Designing a nanobody against a PPC domain-containing protein

The target is a PPC domain-containing protein from unclassified Candidatus Eisenbacteria.

Target sequence, possibly a single domain of the protein: MEFQHTRYGYALKIDAGEEIVSSLAAFAAAQGVRAGLICGLGAVGEAELGFFVRATREYVRRTFRGEHEIGSLVGNFSELDGEPFPHCHVVIAGDDFVAHTGHLFRGVVTVTCELQVVTDPGVLRRVRRADLGFNPLRLGG

Starting nanobody, numbered sequentially along its chain: QVQLVESGGGLVQAGGSLRLSCAASGFTFSAYYMYWYRQAPGKEREWVAAISRKGSRIEYADSVKGRFTISRDNAKNTVYLQMNSLKPEDTAVYYCYVLLERPYWGQGTQVTVSA

Here is the predicted structure of the unmutated complex.
């Protein structure tokens, strides 16, 4: 991946063959980013998306294979148990232009993935909630 | 001065196992995510696995999930890739990777899986 500092944060380019979520986590660890906004676009050849099912408190996961456009990637940086937690949702579409959306568990870039990150100097923390089945942000201290 | 040195590659029959090691130096190893990538002949380099600073978060490419295991020993500054049930399509040069102020790659170690 490549990145450079911008006025309010960073521009990122995640290269072909690289995985988006772990790359964002590594970037946050390396640059000390503990809070921020993530926005971007690109293309993937493999992506695992999730839908949270409240009744079971688990994600239904689906892996999309083949080339897909990333029409949007929106997310945030936070920390869970002292580790970077890039929380992202995407909209992806193949060459039939049918959109699929969900929580991004992993995505392997094919052409490029271009992101803007707007950083905050503070920290946003998540809490483990086994009773909920997901790890919400804890805001307000 | 950042160095990543892979070892443990070789020739193995399909269904066999190998354990790769990557010895890291020149940075605070325990502060960063570690990765394995691979590049097959005539193909783009592809992500294989990632492990968080403390090893609490681990991710795999779909093609290796259930067969490969990434681990780390922060006391030894080493990341490992245990590869089981190897297939001919796993034949590649395997690279250790870390993102610091910029990306750093190891020299690679060849894994060849014969049919």
């Amino acid at each position: 991946m490549e990145f450079q500092h911008t006025r309010y944060g960073y521009a990122l380019k995640i290269d072909a063959g690289e995985e988006i979520v772990s790359s964002l986590a590594a970037f946050a660890a390396a640059q000390g980013v503990r809070a921020g906004l993530i926005c971007g676009l690109g293309a993937v050849g493999e992506a695992e998306l999730g839908f949270f099912v409240r009744a079971t408190r688990e994600y239904v996961r689906r892996t999309f294979r083949g080339e897909h456009e990333i029409g949007s990637l929106v997310g945030n940086f936070s920390e869970l148990d002292g580790e970077p937690f890039p929380h992202c949702h995407v909209v992806i579409a193949g060459d039939d232009f049918v959109a699929h959306t969900g929580h991004l568990f992993r995505g392997v870039v094919t052409v490029t993935c271009e992101l803007q990150v707007v950083t905050d100097p503070g920290v946003l923390r998540r809490v483990r909630r086994a009773d909920l089945g997901f790890n919400p942000l804890r805001l307000g201290g | 001065q950042v160095q990543l040195v892979e070892s443990g590659g070789g020739l193995v029959q399909a269904g066999g196992s190998l354990r790769l090691s990557c010895a890291a130096s020149g940075f605070t190893f325990s502060a960063y995510y570690m990765y394995w990538y691979r590049q097959a002949p005539g193909k783009e380099r592809e992500w294989v696995a990632a492990i968080s600073r403390k090893g609490s978060r681990i991710e795999y490419a779909d093609s290796v999930k259930g067969r490969f295991t990434i681990s780390r020993d922060n006391a030894k500054n080493t990341v490992y890739l245990q590869m089981n049930s190897l297939k001919p399509e796993d034949t590649a040069v395997y690279y250790c990777y870390v993102l610091l102020e910029r990306p750093y790659w190891g020299q690679g170690t060849q894994v060849t899986v014969s049919a």

All structures here were modeled, so every effect on binding should be read as a prediction, not a measurement.

1. The first design carried Tyr33Asp in the binder's CDR1, and its predicted binding was weaker than that of the parent, the best design so far. Tyr33 had rested against the target's helical Ala25 and Ala26 and the nearby Pro84, whereas the variant could not be placed reliably. A short, charged aspartate was probably a poor substitute for a broad ring on this nonpolar patch.

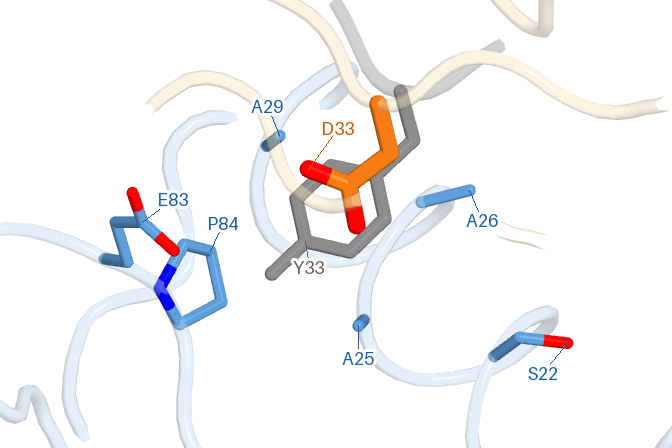
Tyr33Asp beside target Ser22, Ala25, Ala26, Ala29, Glu83 and Pro84, with the old side chain gray, the new one orange and target residues blue, as in all close-ups. The close-ups each come from a single predicted structure, whose polar contacts are dashed; the text counts only contacts that most of the models share.

2. With Arg57Asn in CDR2, computed binding stayed about level. Arginine had only grazed the target's Val21, Pro84, Phe85 and Pro86, and asparagine only grazed Glu83. Trading one marginal contact for another apparently cost little, and the parent was retained.

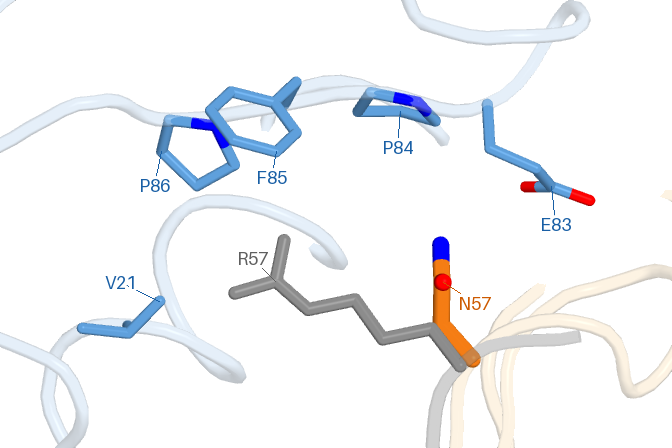
Arg57Asn with target Val21, Glu83, Pro84, Phe85 and Pro86.

3. Glu101Gly in CDR3 made the nanobody less likely to bind, by the model. The glutamate had merely brushed the target's Phe3 and Gln31, yet the glycine design had no dependable pose. Such faint contacts do not explain the loss, although glycine's flexible backbone may have loosened the loop.

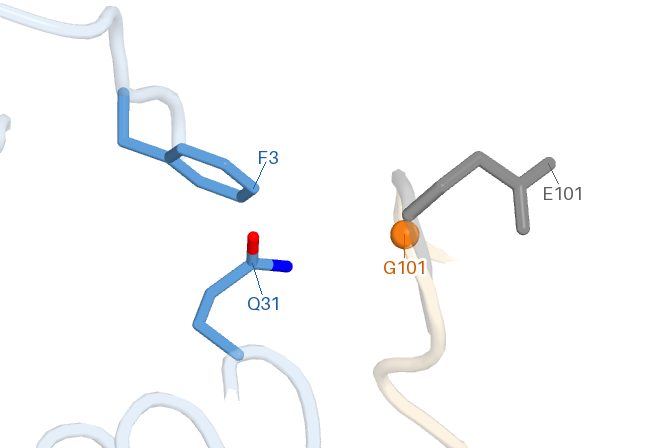
Glu101Gly with target Phe3 and Gln31.

4. The swap Ala50Glu in CDR2 was expected to reduce affinity. Alanine had sat just within reach of the target's Ser22, and with glutamate the binding position became uncertain. There may have been too little room beside the target helix for a longer, charged side chain that needs water or a polar partner.

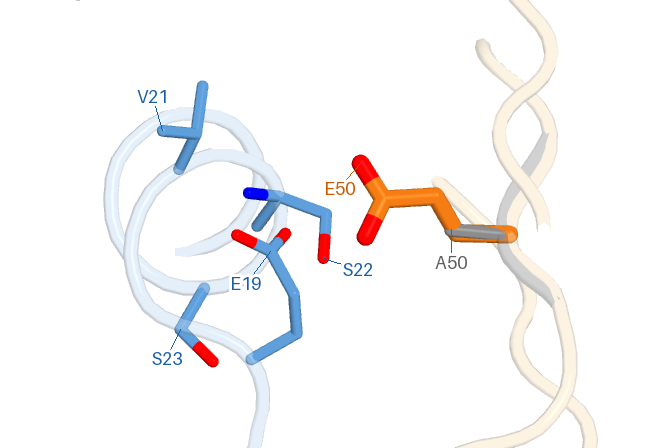
Ala50Glu laid onto the parent's pose, with target Glu19, Val21, Ser22 and Ser23.

5. For Ser52Arg, also in CDR2, the predicted effect was negative. Serine had lain against the target's Glu83, but the arginine design found no convincing fit. Placing a positive charge near a glutamate can look attractive, yet here the added bulk plausibly crowded the spot where the binder's Arg53 already paired with Glu83.

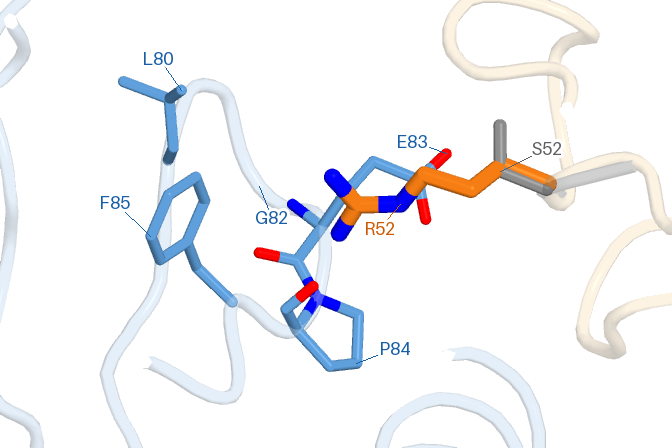
Ser52Arg laid onto the parent's pose, with target Leu80, Gly82, Glu83, Pro84 and Phe85.

6. Returning to CDR1, Tyr33Lys sent computed binding down. Tyrosine's packing on the target's Ala25, Ala26 and Pro84 gave way to a complex that could not be modeled with confidence. Since both charges had now fared poorly here, the likely problem was losing the flat ring over a nonpolar surface.

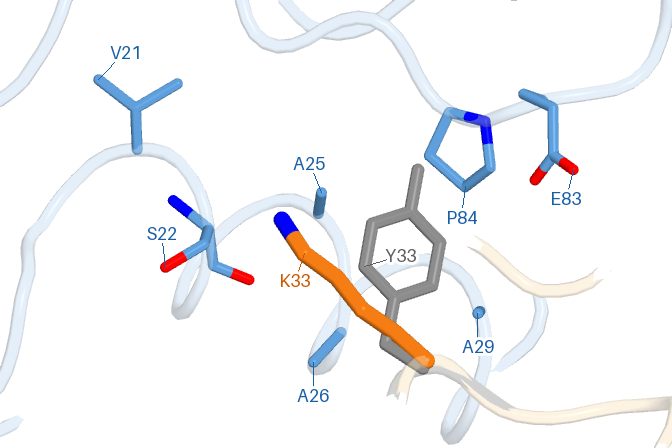
Tyr33Lys laid onto the parent's pose, with target Val21, Ser22, Ala25, Ala26, Ala29, Glu83 and Pro84.

7. Predicted binding was weaker with Leu99Thr in CDR3. Leucine had nestled against the target's Met1, Ala26 and Phe27, while the threonine design lacked a reliable pose. Shorter and more polar, threonine probably could not fill this hydrophobic site. The starting sequence remained the parent.

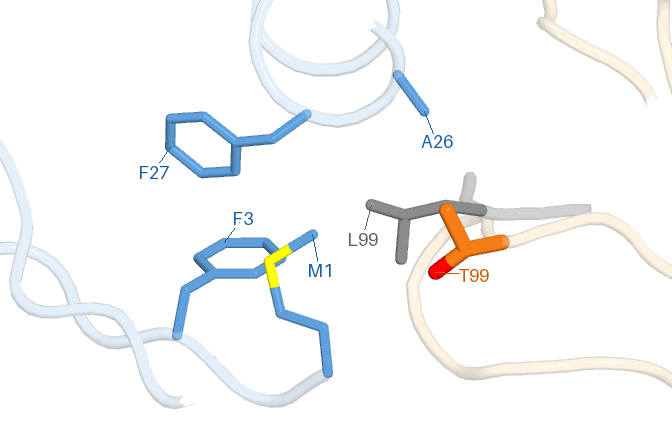
Leu99Thr with target Met1, Phe3, Ala26 and Phe27.

8. Tyr35Phe in CDR1 made the design much more likely to bind, by the model, and it became the new parent. Tyrosine had packed against the target's Ser22 and Ala26 and hydrogen-bonded to the Ser22 backbone. Phenylalanine kept the packing without the bond. Elsewhere, the binder's Arg53 gained contact with target Ala29, and its Leu99 exchanged target Ala26 for Phe3. Burying a hydroxyl means stripping away its water, so this one may have cost more than its hydrogen bond repaid.

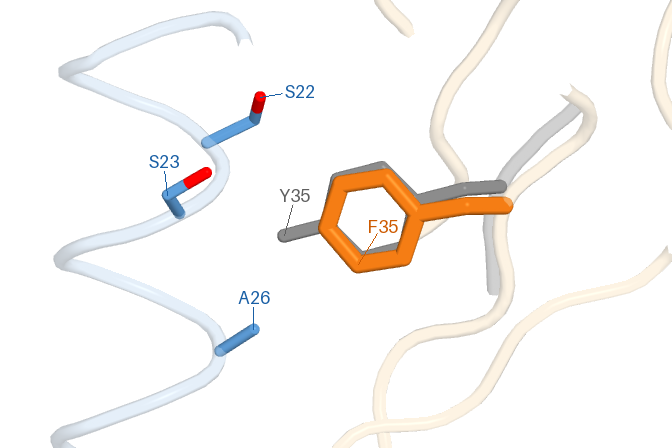
Tyr35Phe with target Ser22, Ser23 and Ala26.

9. With Arg53Tyr in CDR2, computed binding went down sharply. Arginine had packed on the target's Ala29 and Pro84, hydrogen-bonded to the Gly82 backbone and formed a salt bridge with Glu83. The tyrosine design had no trustworthy placement. A neutral, rigid ring cannot supply that salt bridge and probably could not reproduce the other contacts together, so Arg53 stayed.

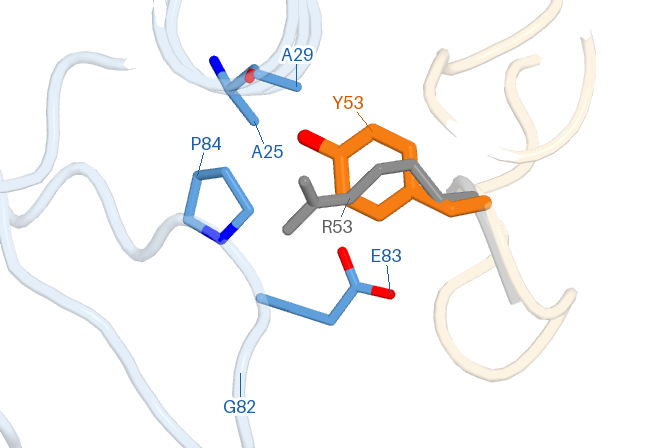
Arg53Tyr laid onto the parent's pose, with target Ala25, Ala29, Gly82, Glu83 and Pro84.

10. The predicted effect of Glu101Phe in CDR3 was neutral, and the parent was unchanged. Like glutamate, phenylalanine only skimmed the target's Phe3 and Gln31. A large hydrophobic side chain apparently offered no advantage where it made so little contact.

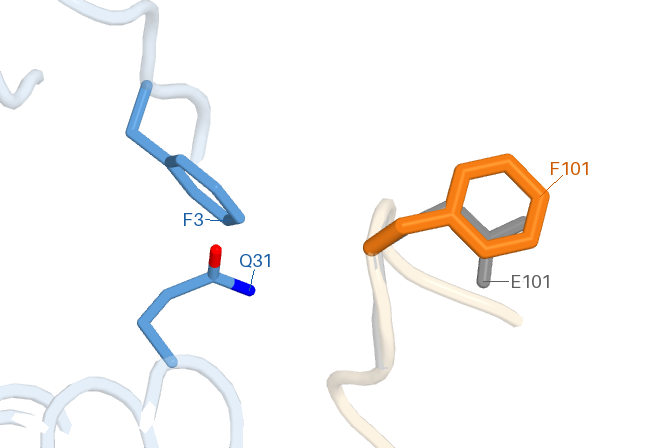
Glu101Phe with target Phe3 and Gln31.

11. Phe35Val in CDR1 was expected to reduce affinity. The ring had pressed against the target's Ser22 and Ala26, whereas valine made no lasting target contact. The binder's Ser52 picked up contact with target Glu83, but its Trp47 lost contact with target Val108. Being nonpolar was evidently not enough at position 35, which seemed to need a ring's reach as well. Phe35 was kept.

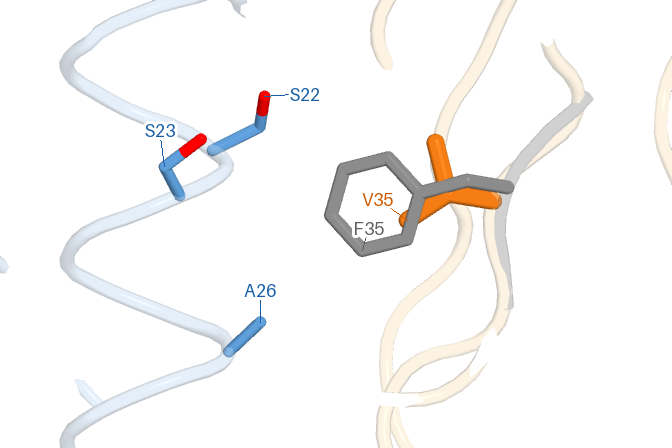
Phe35Val with target Ser22, Ser23 and Ala26.

12. Glu101Asn in CDR3 gave stronger predicted binding and joined Phe35 in the parent. Both side chains only brushed the target's Phe3 and Gln31, so the contacts do not account for the gain. Charge removal alone seems insufficient, because glycine and phenylalanine had removed it too. Asparagine may simply have suited the loop's shape.

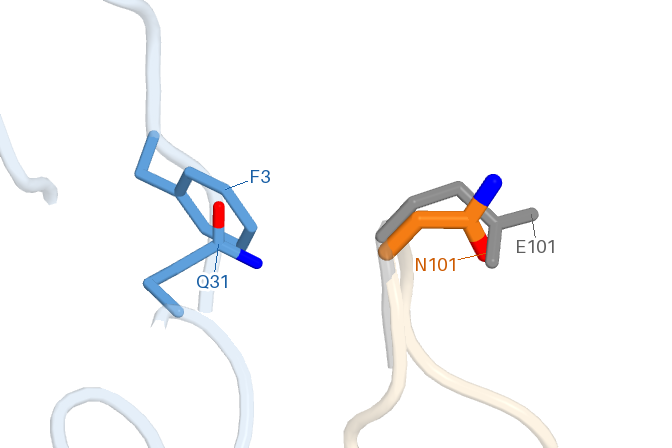
Glu101Asn with target Phe3 and Gln31.

13. After Leu100Gln in CDR3, the design was about as likely to bind as the parent, by the model. Leucine had lightly touched the target's Phe3, Ala30 and Gln31. The glutamine residue hydrogen-bonded to Gln31 through its backbone, and the binder's Arg53 gained packing on target Glu83. A backbone bond does not require any particular side chain, which may be why glutamine brought no advantage. The swap was not kept.

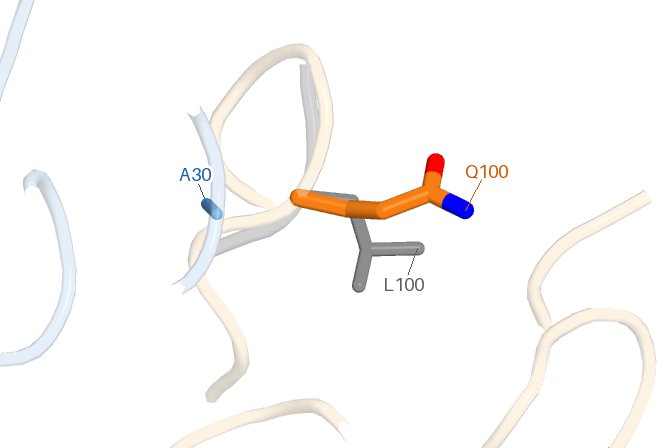
Leu100Gln with target Ala30.

14. Ala31Leu in CDR1 left predicted binding essentially unchanged and was not carried forward. Either side chain made only glancing contact with the target's Ala29, suggesting that the extra bulk had little to pack against. The backbone of the binder's Leu100 gained a hydrogen bond to target Gln31, showing that this bond could form without glutamine at position 100.

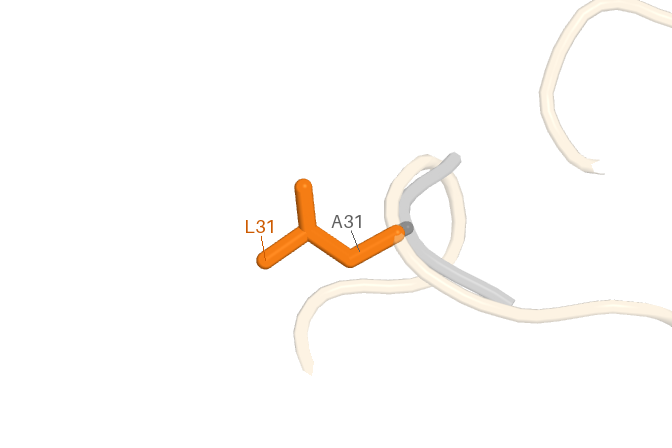
Ala31Leu, with no target residue close enough to be drawn.

15. Arg57Phe in CDR2 was expected to enhance affinity, and it was kept. In this parent, arginine had hydrogen-bonded to the backbone of the target's Pro84, while phenylalanine instead packed against target Ser22. The binder's Arg53 gained packing on target Glu83, and the backbone of its Asp62 bonded to target Glu46, although its Glu59 came near the like-charged target Glu48. Since asparagine had made no difference earlier, the benefit probably came from the ring's packing more than from removing arginine.

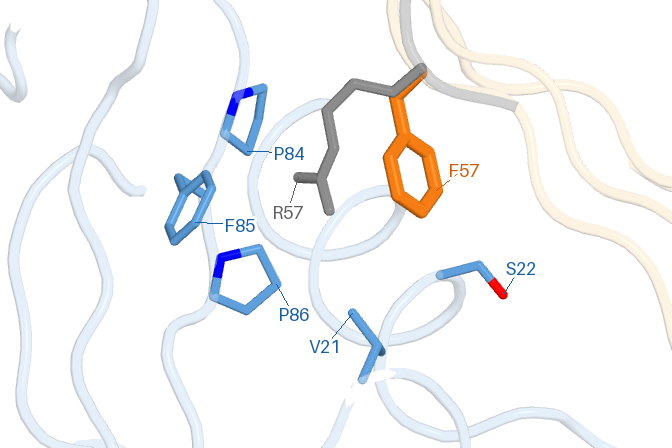
Arg57Phe with target Val21, Ser22, Pro84, Phe85 and Pro86.

The best design combined Tyr35Phe, Arg57Phe and Glu101Asn. It had a confidently modeled interface and was much more likely to bind than the start, by the model.

Final sequence: QVQLVESGGGLVQAGGSLRLSCAASGFTFSAYYMFWYRQAPGKEREWVAAISRKGSFIEYADSVKGRFTISRDNAKNTVYLQMNSLKPEDTAVYYCYVLLNRPYWGQGTQVTVSA

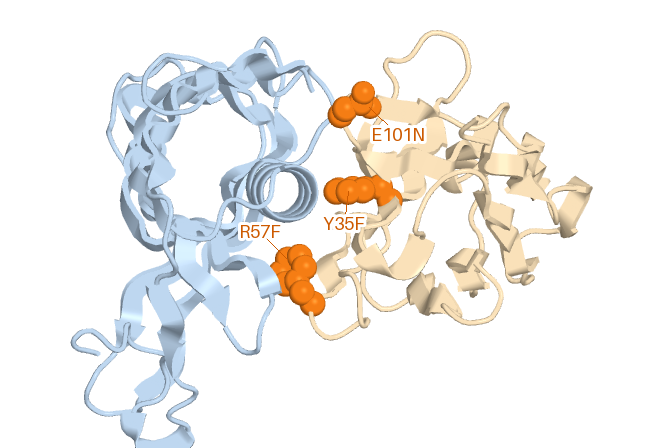
The final complex, with the target pale blue, the binder pale orange and the side chains that differ from the start shown as orange spheres.

Against this target, the predictions favor aromatic and hydrophobic packing along the helix running from Ser22 to Gln31. On the binder, that means Tyr33 over the target's alanines and Pro84, Phe35 and Phe57 against Ser22, and Leu99 against Met1, Phe3 and Phe27. They also favor arginine at binder position 53, reaching target Gly82 and Glu83, and asparagine at 101, for reasons the contacts leave unclear. The framework contributes too, though it was never varied: binder Tyr37 and Trp47 meet the target loop from Gly17 to Glu19, and binder Asp62 pairs with target Arg65 and Arg106.

The predictions argue against a charge at binder position 33, long charged side chains at 50 or 52, smaller residues at 35 or 99, tyrosine at 53 and glycine at 101. At 35, they prefer a ring without a hydroxyl, even at the price of a hydrogen bond.